# Antibody Fv design against shikimate kinase

A phenylalanine, set beside a leucine in a helical stretch rich in acidic residues, was the most distinctive residue of the site on the target, shikimate kinase from Actinomycetota. Every structure and binding effect described here was computed, not measured.

Target sequence: MAPRVILIGPMGSGKTTIGQLVASNLGIAFRDTDHVIEERAGKSVSDIFLEDGEDEFRILEKKVLRDELLSDDTVLALGGGAPISVDAQSALRAIASPVIYLDISLATVAPRIGFNRDRPLLLHNPRGQWQTLMEARRPIYESIADSVIDVNEKSESEIVSLVLEVLK

Starting Fv: VH: QVQLVQSGAEVKKPGSSVKVSCKASGGTLNNVIINWVRQAPGQGLEWMGGIYHTEGFANYAQKFQGRVTITADKSTSTAYMELSSLRSEDTAVYYCARAVRFEFLMGPAFSVWGQGTTVTVSS VL: QSVLTQPPSASGTPGQRVTISCSGSSSNIGRSAINWYQQLPGTAPKLLIYDNDKRLSGVPDRFSGSKSGTSASLAISGLQSEDEADYYCAATDIPLSQFVFGGGIKLTVL

Predicted complex (target, then binder):
Amino acid sequence: MAPRVILIGPMGSGKTTIGQLVASNLGIAFRDTDHVIEERAGKSVSDIFLEDGEDEFRILEKKVLRDELLSDDTVLALGGGAPISVDAQSALRAIASPVIYLDISLATVAPRIGFNRDRPLLLHNPRGQWQTLMEARRPIYESIADSVIDVNEKSESEIVSLVLEVLK
Amino acid sequence: QVQLVQSGAEVKKPGSSVKVSCKASGGTLNNVIINWVRQAPGQGLEWMGGIYHTEGFANYAQKFQGRVTITADKSTSTAYMELSSLRSEDTAVYYCARAVRFEFLMGPAFSVWGQGTTVTVSS
Amino acid sequence: QSVLTQPPSASGTPGQRVTISCSGSSSNIGRSAINWYQQLPGTAPKLLIYDNDKRLSGVPDRFSGSKSGTSASLAISGLQSEDEADYYCAATDIPLSQFVFGGGIKLTVL
């Protein structure tokens, strides 16, 4: 039992939207690890971080990923941090399912996730933090992905077509 | 769930210093910013500064620059705030509060607060 | 000295909708997220709203936040007696590189 396709990439890359459209096109279920985490916790990902902390989130994220990699014939979107641990990388390299990395730039992602350009660097800098985090994660995404799709300056229908082309 | 437990009330003389501790219970302070906020009697909240707990970098409100030192002990998950050259107007409740470093927030949100430490400065 | 301005008090009766305001500038509210805190007498502040309009888990849905330009509002619909508290808006002031609180507003439920 395994997903039909696995989508990875940073927050704002369109994994959920593109994944839902691909799943609809293929007539199969869509699953998202962040949504499953929220269902199990009974609260949003932001609230988990604010109330319980990142360590607790990562524990739950690992359990959810393990379970969702056993989902049968799904389109599976992974949260941005889900593929990063050594164990997650090993599982994703070993799985037969195609792993597709949706590659997005900061310029494209910023409006989607509401970043303010003038955030102070010393307290919170969500644009700078996104870039630093992405620089650390990009080599991992590239190493585990079977295909990379550049999503910048493309419509949702164009991106869906590229995903479907990878799957044929 | 993380709780912040602060050290007990202090009575100090003008010109002395006070050091307040803030210790995590039920978790760690990994990848968080510990902030210090004070509230004088009958007054509002006033941010004093904060520290990136893991890295040890502190940032201070301009009003307190030179009098406040914020530090972290990663091995004990404890942050400290030391205020020197105390004056009577430093009489206040001092709170520590946790802000998470998280890619999904547009600014600091203080989601967990300590119980507060009353510091009284009198001669 | 607060760079965010709030009226000193507001009041309402149970069941009413009240709106609590916060005024700032392009240096803070205009550029960064606003948060809202509730402080019951004798207790530490409690986060209600983050990122302008997102409720923390466990906060009743009668609380809602909004932001327009350099101003922000906290609305409380269906006012209840336990809503009597001090309310603070807060944001980052970018030129000062500081986190700032509003002066606070005392809400009385009649």
């Amino acid at each position: 039992m395994a997903p039909r396709v696995i989508l990875i990439g940073p927050m704002g890359s369109g994994k959920t939207t593109i994944g839902q459209l691909v799943a609809s096109n293929l007539g199969i279920a869509f699953r998202d690890t962040d949504h499953v985490i929220e269902e199990r916790a009974g609260k949003s990902v932001s609230d988990i971080f604010l109330e319980d902390g990142e360590d607790e989130f990562r524990i739950l994220e690992k359990k959810v990923l393990r379970d969702e990699l056993l989902s049968d014939d799904t389109v599976l979107a992974l949260g941005g941090g889900a593929p990063i641990s050594v164990d997650a990388q090993s599982a994703l390299r070993a799985i037969a399912s195609p792993v597709i990395y949706l590659d997005i730039s900061l310029a494209t992602v910023a409006p989607r996730i509401g970043f303010n350009r003038d955030r102070p660097l010393l307290l919170h800098n969500p644009r700078g933090q996104w870039q630093t985090l992405m620089e650390a994660r990009r080599p991992i995404y590239e190493s585990i992905a079977d295909s990379v799709i550049d999503v910048n300056e493309k419509s949702e229908s164009e991106i869906v077509s590229l995903v479907l082309e990878v799957l044929k | 769930q993380v709780q912040l437990v602060q050290s007990g009330a202090e009575v100090k003389k003008p010109g002395s210093s006070v050091k307040v501790s803030c210790k995590a219970s039920g978790g760690t302070l990994n990848n968080v910013i510990i902030n210090w906020v004070r509230q004088a009697p009958g007054q509002g909240l006033e941010w004093m500064g904060g520290i990136y707990h893991t890295e040890g970098f502190a940032n201070y409100a301009q009003k307190f620059q030179g009098r406040v030192t914020i530090t972290a002990d990663k091995s004990t998950s404890t942050a400290y705030m030391e205020l020197s050259s105390l004056r009577s107007e430093d009489t206040a409740v001092y709170y520590c509060a946790r802000a998470v470093r998280f890619e999904f927030l547009m600014g600091p949100a203080f989601s967990v607060w300590g119980q507060g430490t009353t510091v009284t400065v009198s001669s | 000295q607060s760079v965010l301005t709030q009226p000193p008090s507001a009041s309402g009766t149970p069941g009413q909708r009240v709106t609590i305001s916060c005024s700032g500038s392009s240096s803070n509210i205009g550029r960064s997220a606003i948060n809202w805190y509730q402080q019951l007498p004798g207790t530490a502040p409690k986060l209600l709203i983050y990122d302008n309009d997102k409720r923390l888990s466990g906060v009743p849905d009668r609380f809602s936040g909004s932001k327009s330009g350099t101003s922000a509002s906290l609305a409380i619909s269906g006012l209840q007696s336990e809503d009597e508290a001090d309310y603070y808006c807060a944001a980052t002031d970018i030129p000062l590189s500081q986190f700032v609180f509003g002066g606070g507003i005392k809400l009385t439920v009649l």

Residues were numbered sequentially along each chain, not by an antibody scheme. Each trial was made from and compared with the parent sequence, the best design up to that point. The first parent, the starting Fv, could not be placed reliably on the target.

Trial 1. For heavy-chain Y52N with light-chain A33G and I94V, the prediction was essentially unaltered binding, and the parent sequence was kept. Each mutation shrank a side chain, in CDR-H2, CDR-L1 and CDR-L3 respectively. Neither design had a dependable pose from which to read contacts.

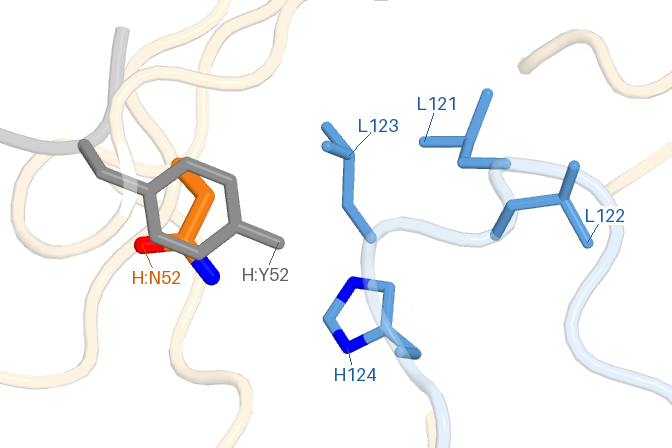
Heavy-chain Y52N with target Leu121 to His124, showing the old side chain in gray, the new one in orange and target residues in blue. Only one of the repeated predictions is pictured each time, with dashes for its possible hydrogen bonds; some don't hold up in repeat predictions, and the text doesn't count them.

Trial 2. With heavy-chain R98H and A99Y and light-chain L56N on the binder, predicted binding went down against the parent sequence. The base of CDR-H3 lost a positive charge and gained two rings, while a CDR-L2 leucine became polar. The pose was too uncertain to show which change mattered.

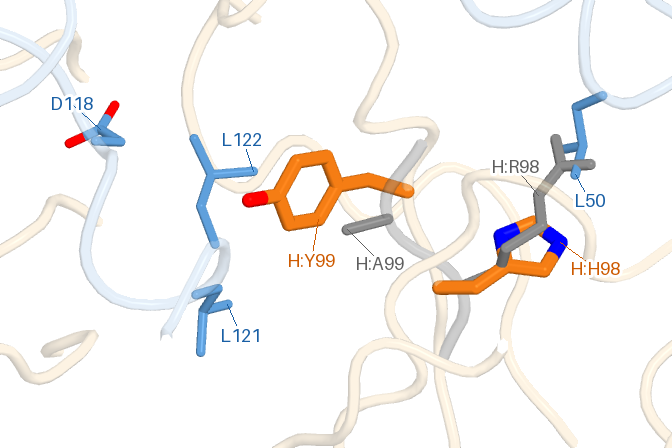
Heavy-chain R98H and A99Y with target Leu50, Asp118, Leu121 and Leu122, the old binder overlaid on the new pose.

Trial 3. Modelling of heavy-chain T28L with light-chain R31S and R55P placed the variant below the parent sequence. CDR-H1 became more hydrophobic and the light chain lost two arginines. Proline may have strained CDR-L2, but no trustworthy contacts were available to check this.

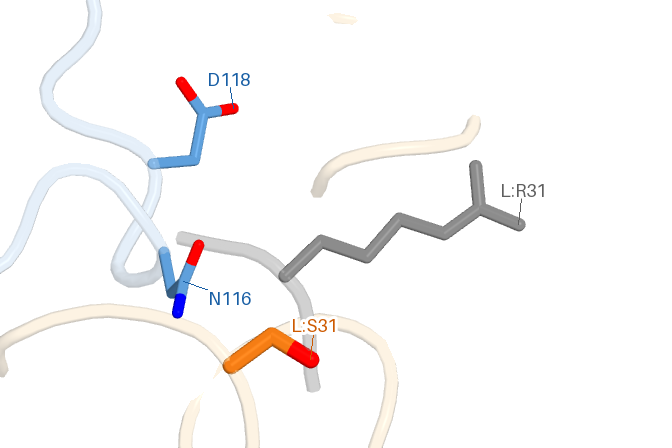
Light-chain R31S with target Asn116 and Asp118.

Trial 4. For heavy-chain I33L and R101L with light-chain Y50T, the prediction was impaired binding. The mutations moved a side-chain branch in CDR-H1, removed a charge from CDR-H3 and replaced a framework aromatic ring with a short, hydroxyl-bearing side chain. The interface remained undefined.

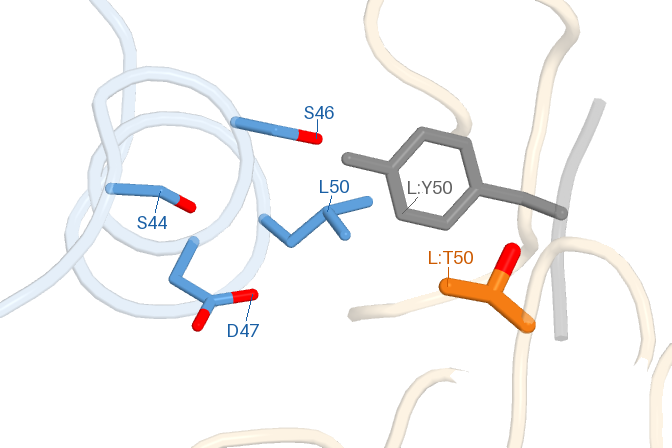
Light-chain Y50T with target Ser44, Ser46, Asp47 and Leu50.

Trial 5. With light-chain Y50R, L56H and Q98N, computed binding fell relative to the parent sequence. Two largely hydrophobic side chains in and beside CDR-L2 became charged or polar, and a CDR-L3 amide was shortened. Loss of nonpolar surface was a possible cause, though no reliable pose supported it.

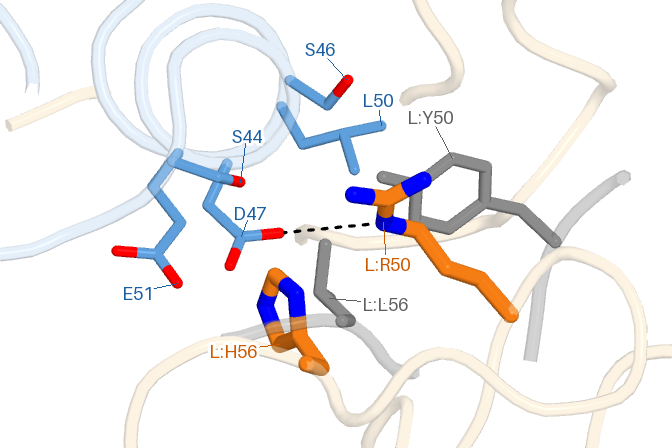
Light-chain Y50R and L56H with target Ser46, Asp47, Leu50 and Glu51.

Trial 6. Modelling of heavy-chain S111L with light-chain L56P and S97R put the variant about level with the parent sequence, which was retained. Extra bulk in CDR-H3, a backbone restraint in CDR-L2 and a positive charge in CDR-L3 left the Fv's placement unresolved.

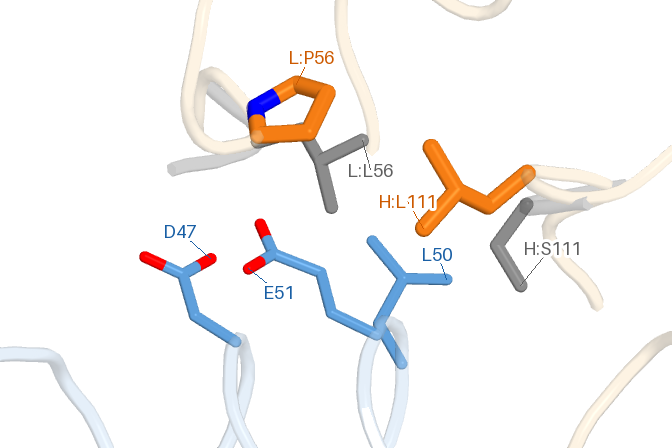
Light-chain L56P and heavy-chain S111L with target Asp47, Leu50 and Glu51.

Trial 7. For light-chain Y50T, S57N and F99Y, the model predicted weaker binding. CDR-L2 gained an amide and CDR-L3 a hydroxyl. Threonine again displaced the framework tyrosine, which hinted that its ring was useful, although the mutation was not isolated and contacts could not be assigned.

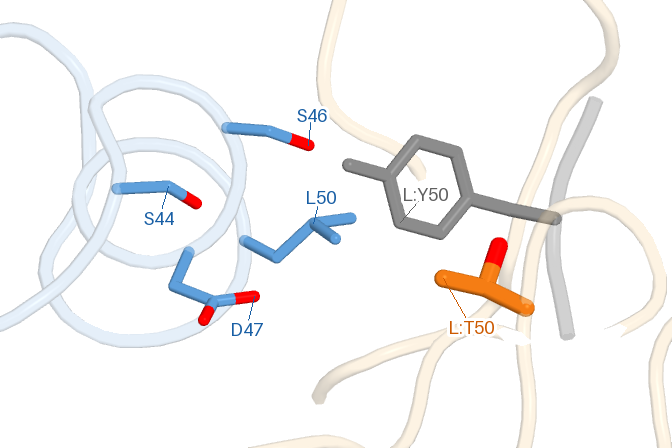
Light-chain Y50T with target Ser44, Ser46, Asp47 and Leu50.

Trial 8. With heavy-chain R98G and P108L and light-chain S57R, predicted binding dropped below that of the parent sequence. CDR-H3 lost a positive charge and CDR-L2 gained one. Adding glycine while removing proline may have loosened CDR-H3, an inference from chemistry alone.

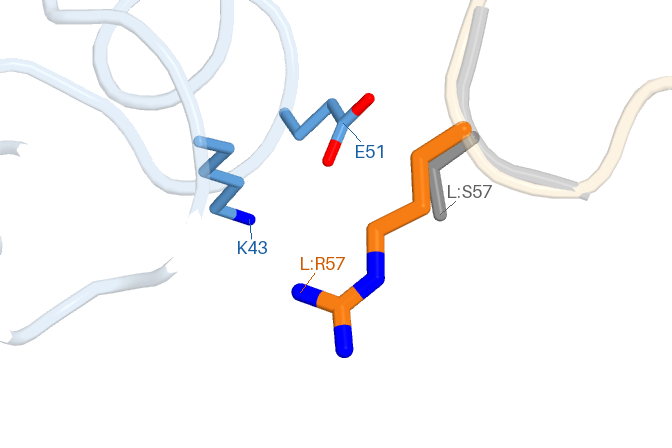
Light-chain S57R with target Lys43 and Glu51, the old binder overlaid on the new pose.

Trial 9. Modelling of heavy-chain R98L and S111M with light-chain Y50I ranked the variant beneath the parent sequence. Three side chains capable of hydrogen bonding, two of them at opposite ends of CDR-H3, became nonpolar. The added hydrophobicity produced no settled interface.

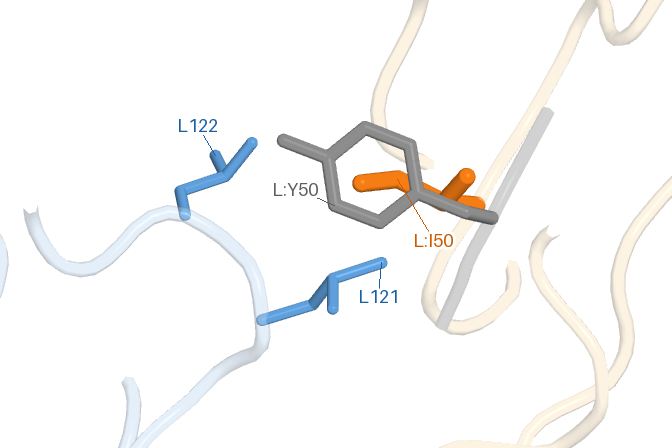
Light-chain Y50I with target Leu121 and Leu122, the old binder overlaid on the new pose.

Trial 10. For heavy-chain R98F and F104Q with light-chain R55H, the prediction was poorer binding. CDR-H3 gained an aromatic ring at its base and traded one near its middle for a flexible amide, while each chain lost an arginine. The doubtful pose offered no explanation.

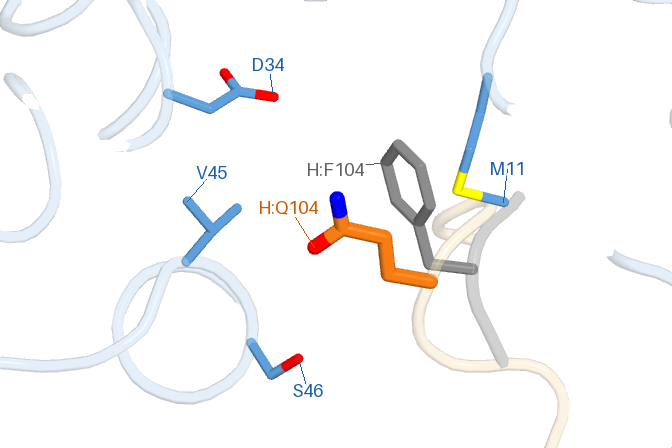
Heavy-chain F104Q with target Met11, Asp34, Val45 and Ser46.

Trial 11. With heavy-chain N59S and F102L and light-chain S57P, modelled binding declined from that of the parent sequence. A polar CDR-H2 side chain was shortened, a CDR-H3 ring became aliphatic, and proline removed a backbone hydrogen-bond donor from CDR-L2. None could be tied to a dependable contact.

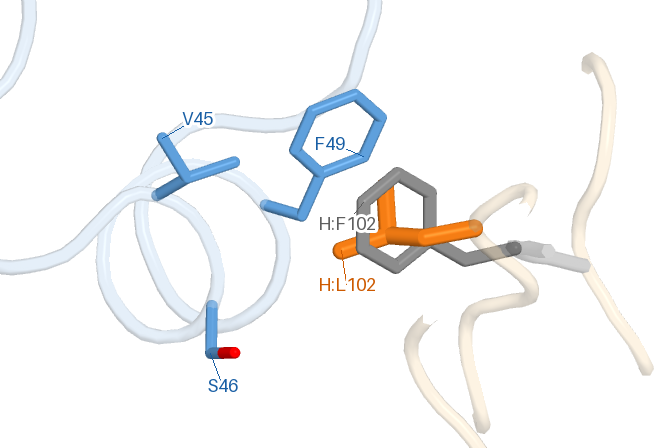
Heavy-chain F102L with target Val45, Ser46 and Phe49.

Trial 12. Modelling of heavy-chain N30K and R98K with light-chain Y50N placed the variant below the parent sequence, again without a clear pose. Lysine kept the charge at heavy-chain position 98 but lacked arginine's forked hydrogen-bonding group. The new CDR-H1 charge or the missing tyrosine could equally have been responsible.

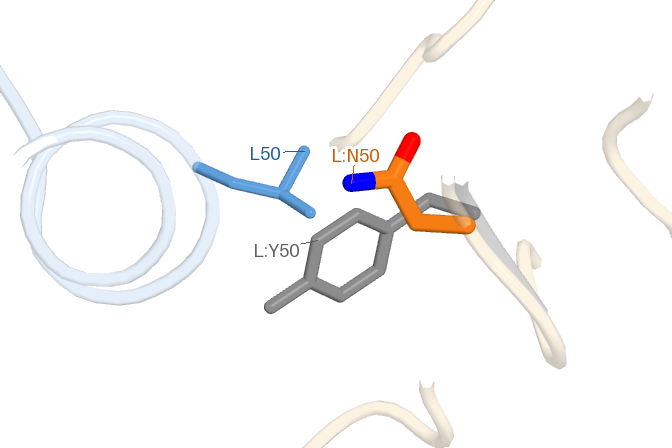
Light-chain Y50N with target Leu50, the old binder overlaid on the new pose.

Trial 13. For heavy-chain R98A with light-chain R31Y and S57N, the prediction was reduced binding, so the starting Fv remained the parent sequence. Arginines in CDR-H3 and CDR-L1 gave way to a methyl group and a phenol, and CDR-L2 gained an amide. Their target partners, if any, were uncertain.

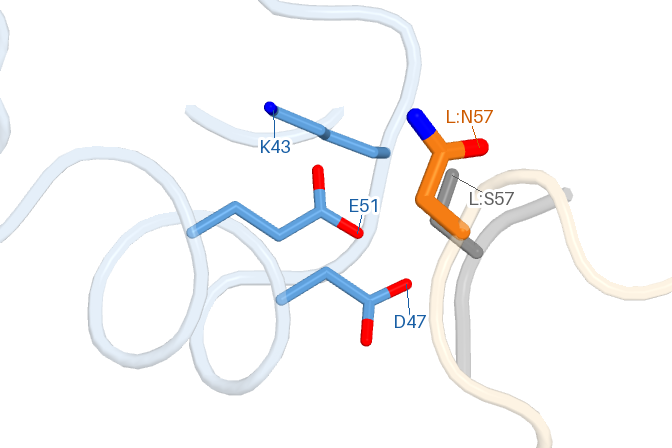
Light-chain S57N with target Lys43, Asp47 and Glu51.

Trial 14. With heavy-chain A58T, F102S and F104Y, predicted binding rose far above that of the parent sequence, and all three mutations were carried forward. The old residues had no assignable contacts, whereas the variant adopted a defined pose. In CDR-H3, Tyr104 nestled against target Met11, Asp34, Val45, Phe49 and Phe57, hydrogen bonding to Asp34 and, through its backbone, to target Ser46. Tyrosine plausibly suited this pocket by offering a ring to the hydrophobic lining and a hydroxyl to the aspartate, a combination that both phenylalanine and the glutamine of trial 10 lacked. Heavy-chain Ser102 lay against target Phe49, and its backbone hydrogen bonded to target Gln129. Its small size may have let the loop seat where phenylalanine or leucine could not. Heavy-chain Thr58, in CDR-H2, made no lasting target contact. The contacts pointed to the CDR-H3 pair, but no mutation was tested alone.

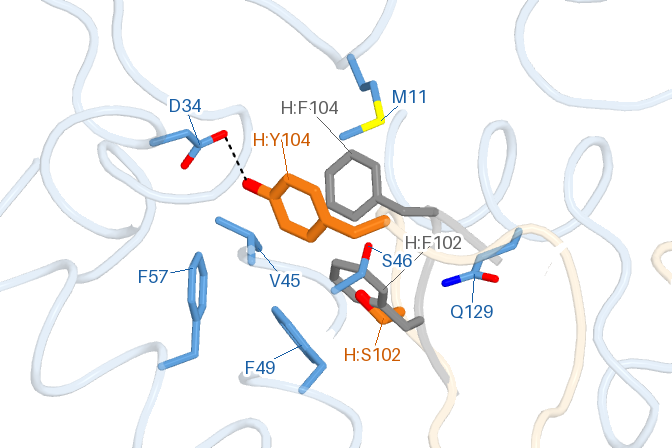
Heavy-chain F104Y and F102S with target Met11, Asp34, Val45, Ser46, Phe49, Phe57 and Gln129.

Trial 15. Modelling of light-chain R31S, D53N and I94D placed the variant above the parent sequence, and it became the new parent. In CDR-L1, Arg31 had grazed target Phe115 and Asn116, and Ser31 only brushed target Gly114 to Arg117. Position 53 of CDR-L2 had no consistent partner before or after. In CDR-L3, Ile94 had rested against target Asp118, whereas Asp94 lightly touched target Asn116 and Pro120. The clearer gains lay in CDR-H2, where heavy-chain Phe57 now met target Leu122, and heavy-chain Asn59 met target Leu121 and hydrogen bonded to the backbone of Leu123. The mutations may together have let this target loop settle against the heavy chain, since their own contacts explained little.

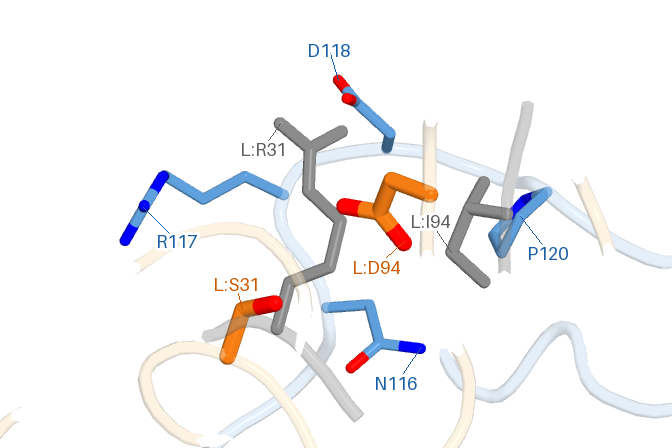
Light-chain I94D and R31S with target Asn116, Arg117, Asp118 and Pro120.

Trial 16. For heavy-chain M106K, P108W and A109I, the prediction was impaired binding, and the parent sequence was kept. In CDR-H3, Met106 had skimmed target Ile113 and His124, and Lys106 merely skimmed target Gly114. Pro108 had sat against target His124, but Trp108 found no stable partner. Ile109 turned alanine's faint contact with target Leu50 into packing, and light-chain Leu47 joined it there. However, heavy-chain Ile33 and Phe57 lost their packing with target Leu123 and Leu122 respectively, and heavy-chain Asn59 lost its hydrogen bond to the Leu123 backbone. A reshaped CDR-H3 seemed to have given up more at the target loop than it gained at the helix.

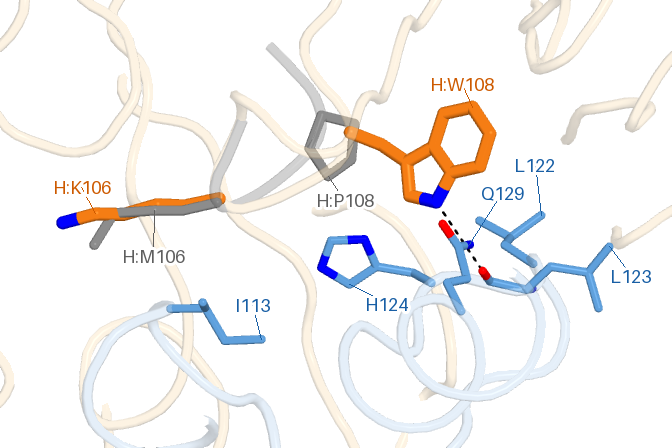
Heavy-chain P108W and M106K with target Ile113, Leu122, Leu123, His124 and Gln129.

The best design overall came from trial 15 and carried heavy-chain A58T, F102S and F104Y with light-chain R31S, D53N and I94D. Its interface was confidently modelled, and its predicted binding was far better than that of the starting Fv.

Final Fv: VH: QVQLVQSGAEVKKPGSSVKVSCKASGGTLNNVIINWVRQAPGQGLEWMGGIYHTEGFTNYAQKFQGRVTITADKSTSTAYMELSSLRSEDTAVYYCARAVRSEYLMGPAFSVWGQGTTVTVSS VL: QSVLTQPPSASGTPGQRVTISCSGSSSNIGSSAINWYQQLPGTAPKLLIYDNNKRLSGVPDRFSGSKSGTSASLAISGLQSEDEADYYCAATDDPLSQFVFGGGIKLTVL

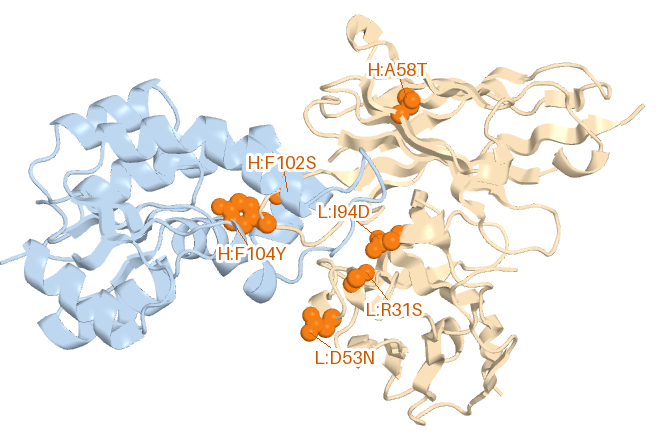
The whole final complex, with the target in pale blue, the binder in pale orange and side chains that differ from the start as orange spheres.

Against this target, the predictions favored a CDR-H3 with tyrosine at position 104, in the pocket around target Phe49 and Asp34, together with a small serine at 102. Between them, acidic heavy-chain Glu103 formed salt bridges with target Arg58 and Arg137. Aliphatic heavy-chain Val100 and Leu105 covered target Phe49 and Leu50 respectively.

Along that target helix, the predictions favored keeping heavy-chain Arg98, which hydrogen bonded to the backbone of target Leu50. They also favored aromatic light-chain Tyr50, which lay against that leucine and hydrogen bonded to target Asp47, and small light-chain Ser57, whose backbone bonded to the same aspartate. Every variant replacing any of the three fared worse, though always alongside other mutations and without a reliable pose.

At the target loop from Pro120 to His124, the favored partners were hydrophobic heavy-chain Ile33, Phe57 and Pro108, with the amide of heavy-chain Asn59 reaching the target backbone. The predictions argued against combining new bulk and charge at heavy-chain positions 106, 108 and 109, and favored a binder that held the pocket, the helix and this leucine-rich loop at once.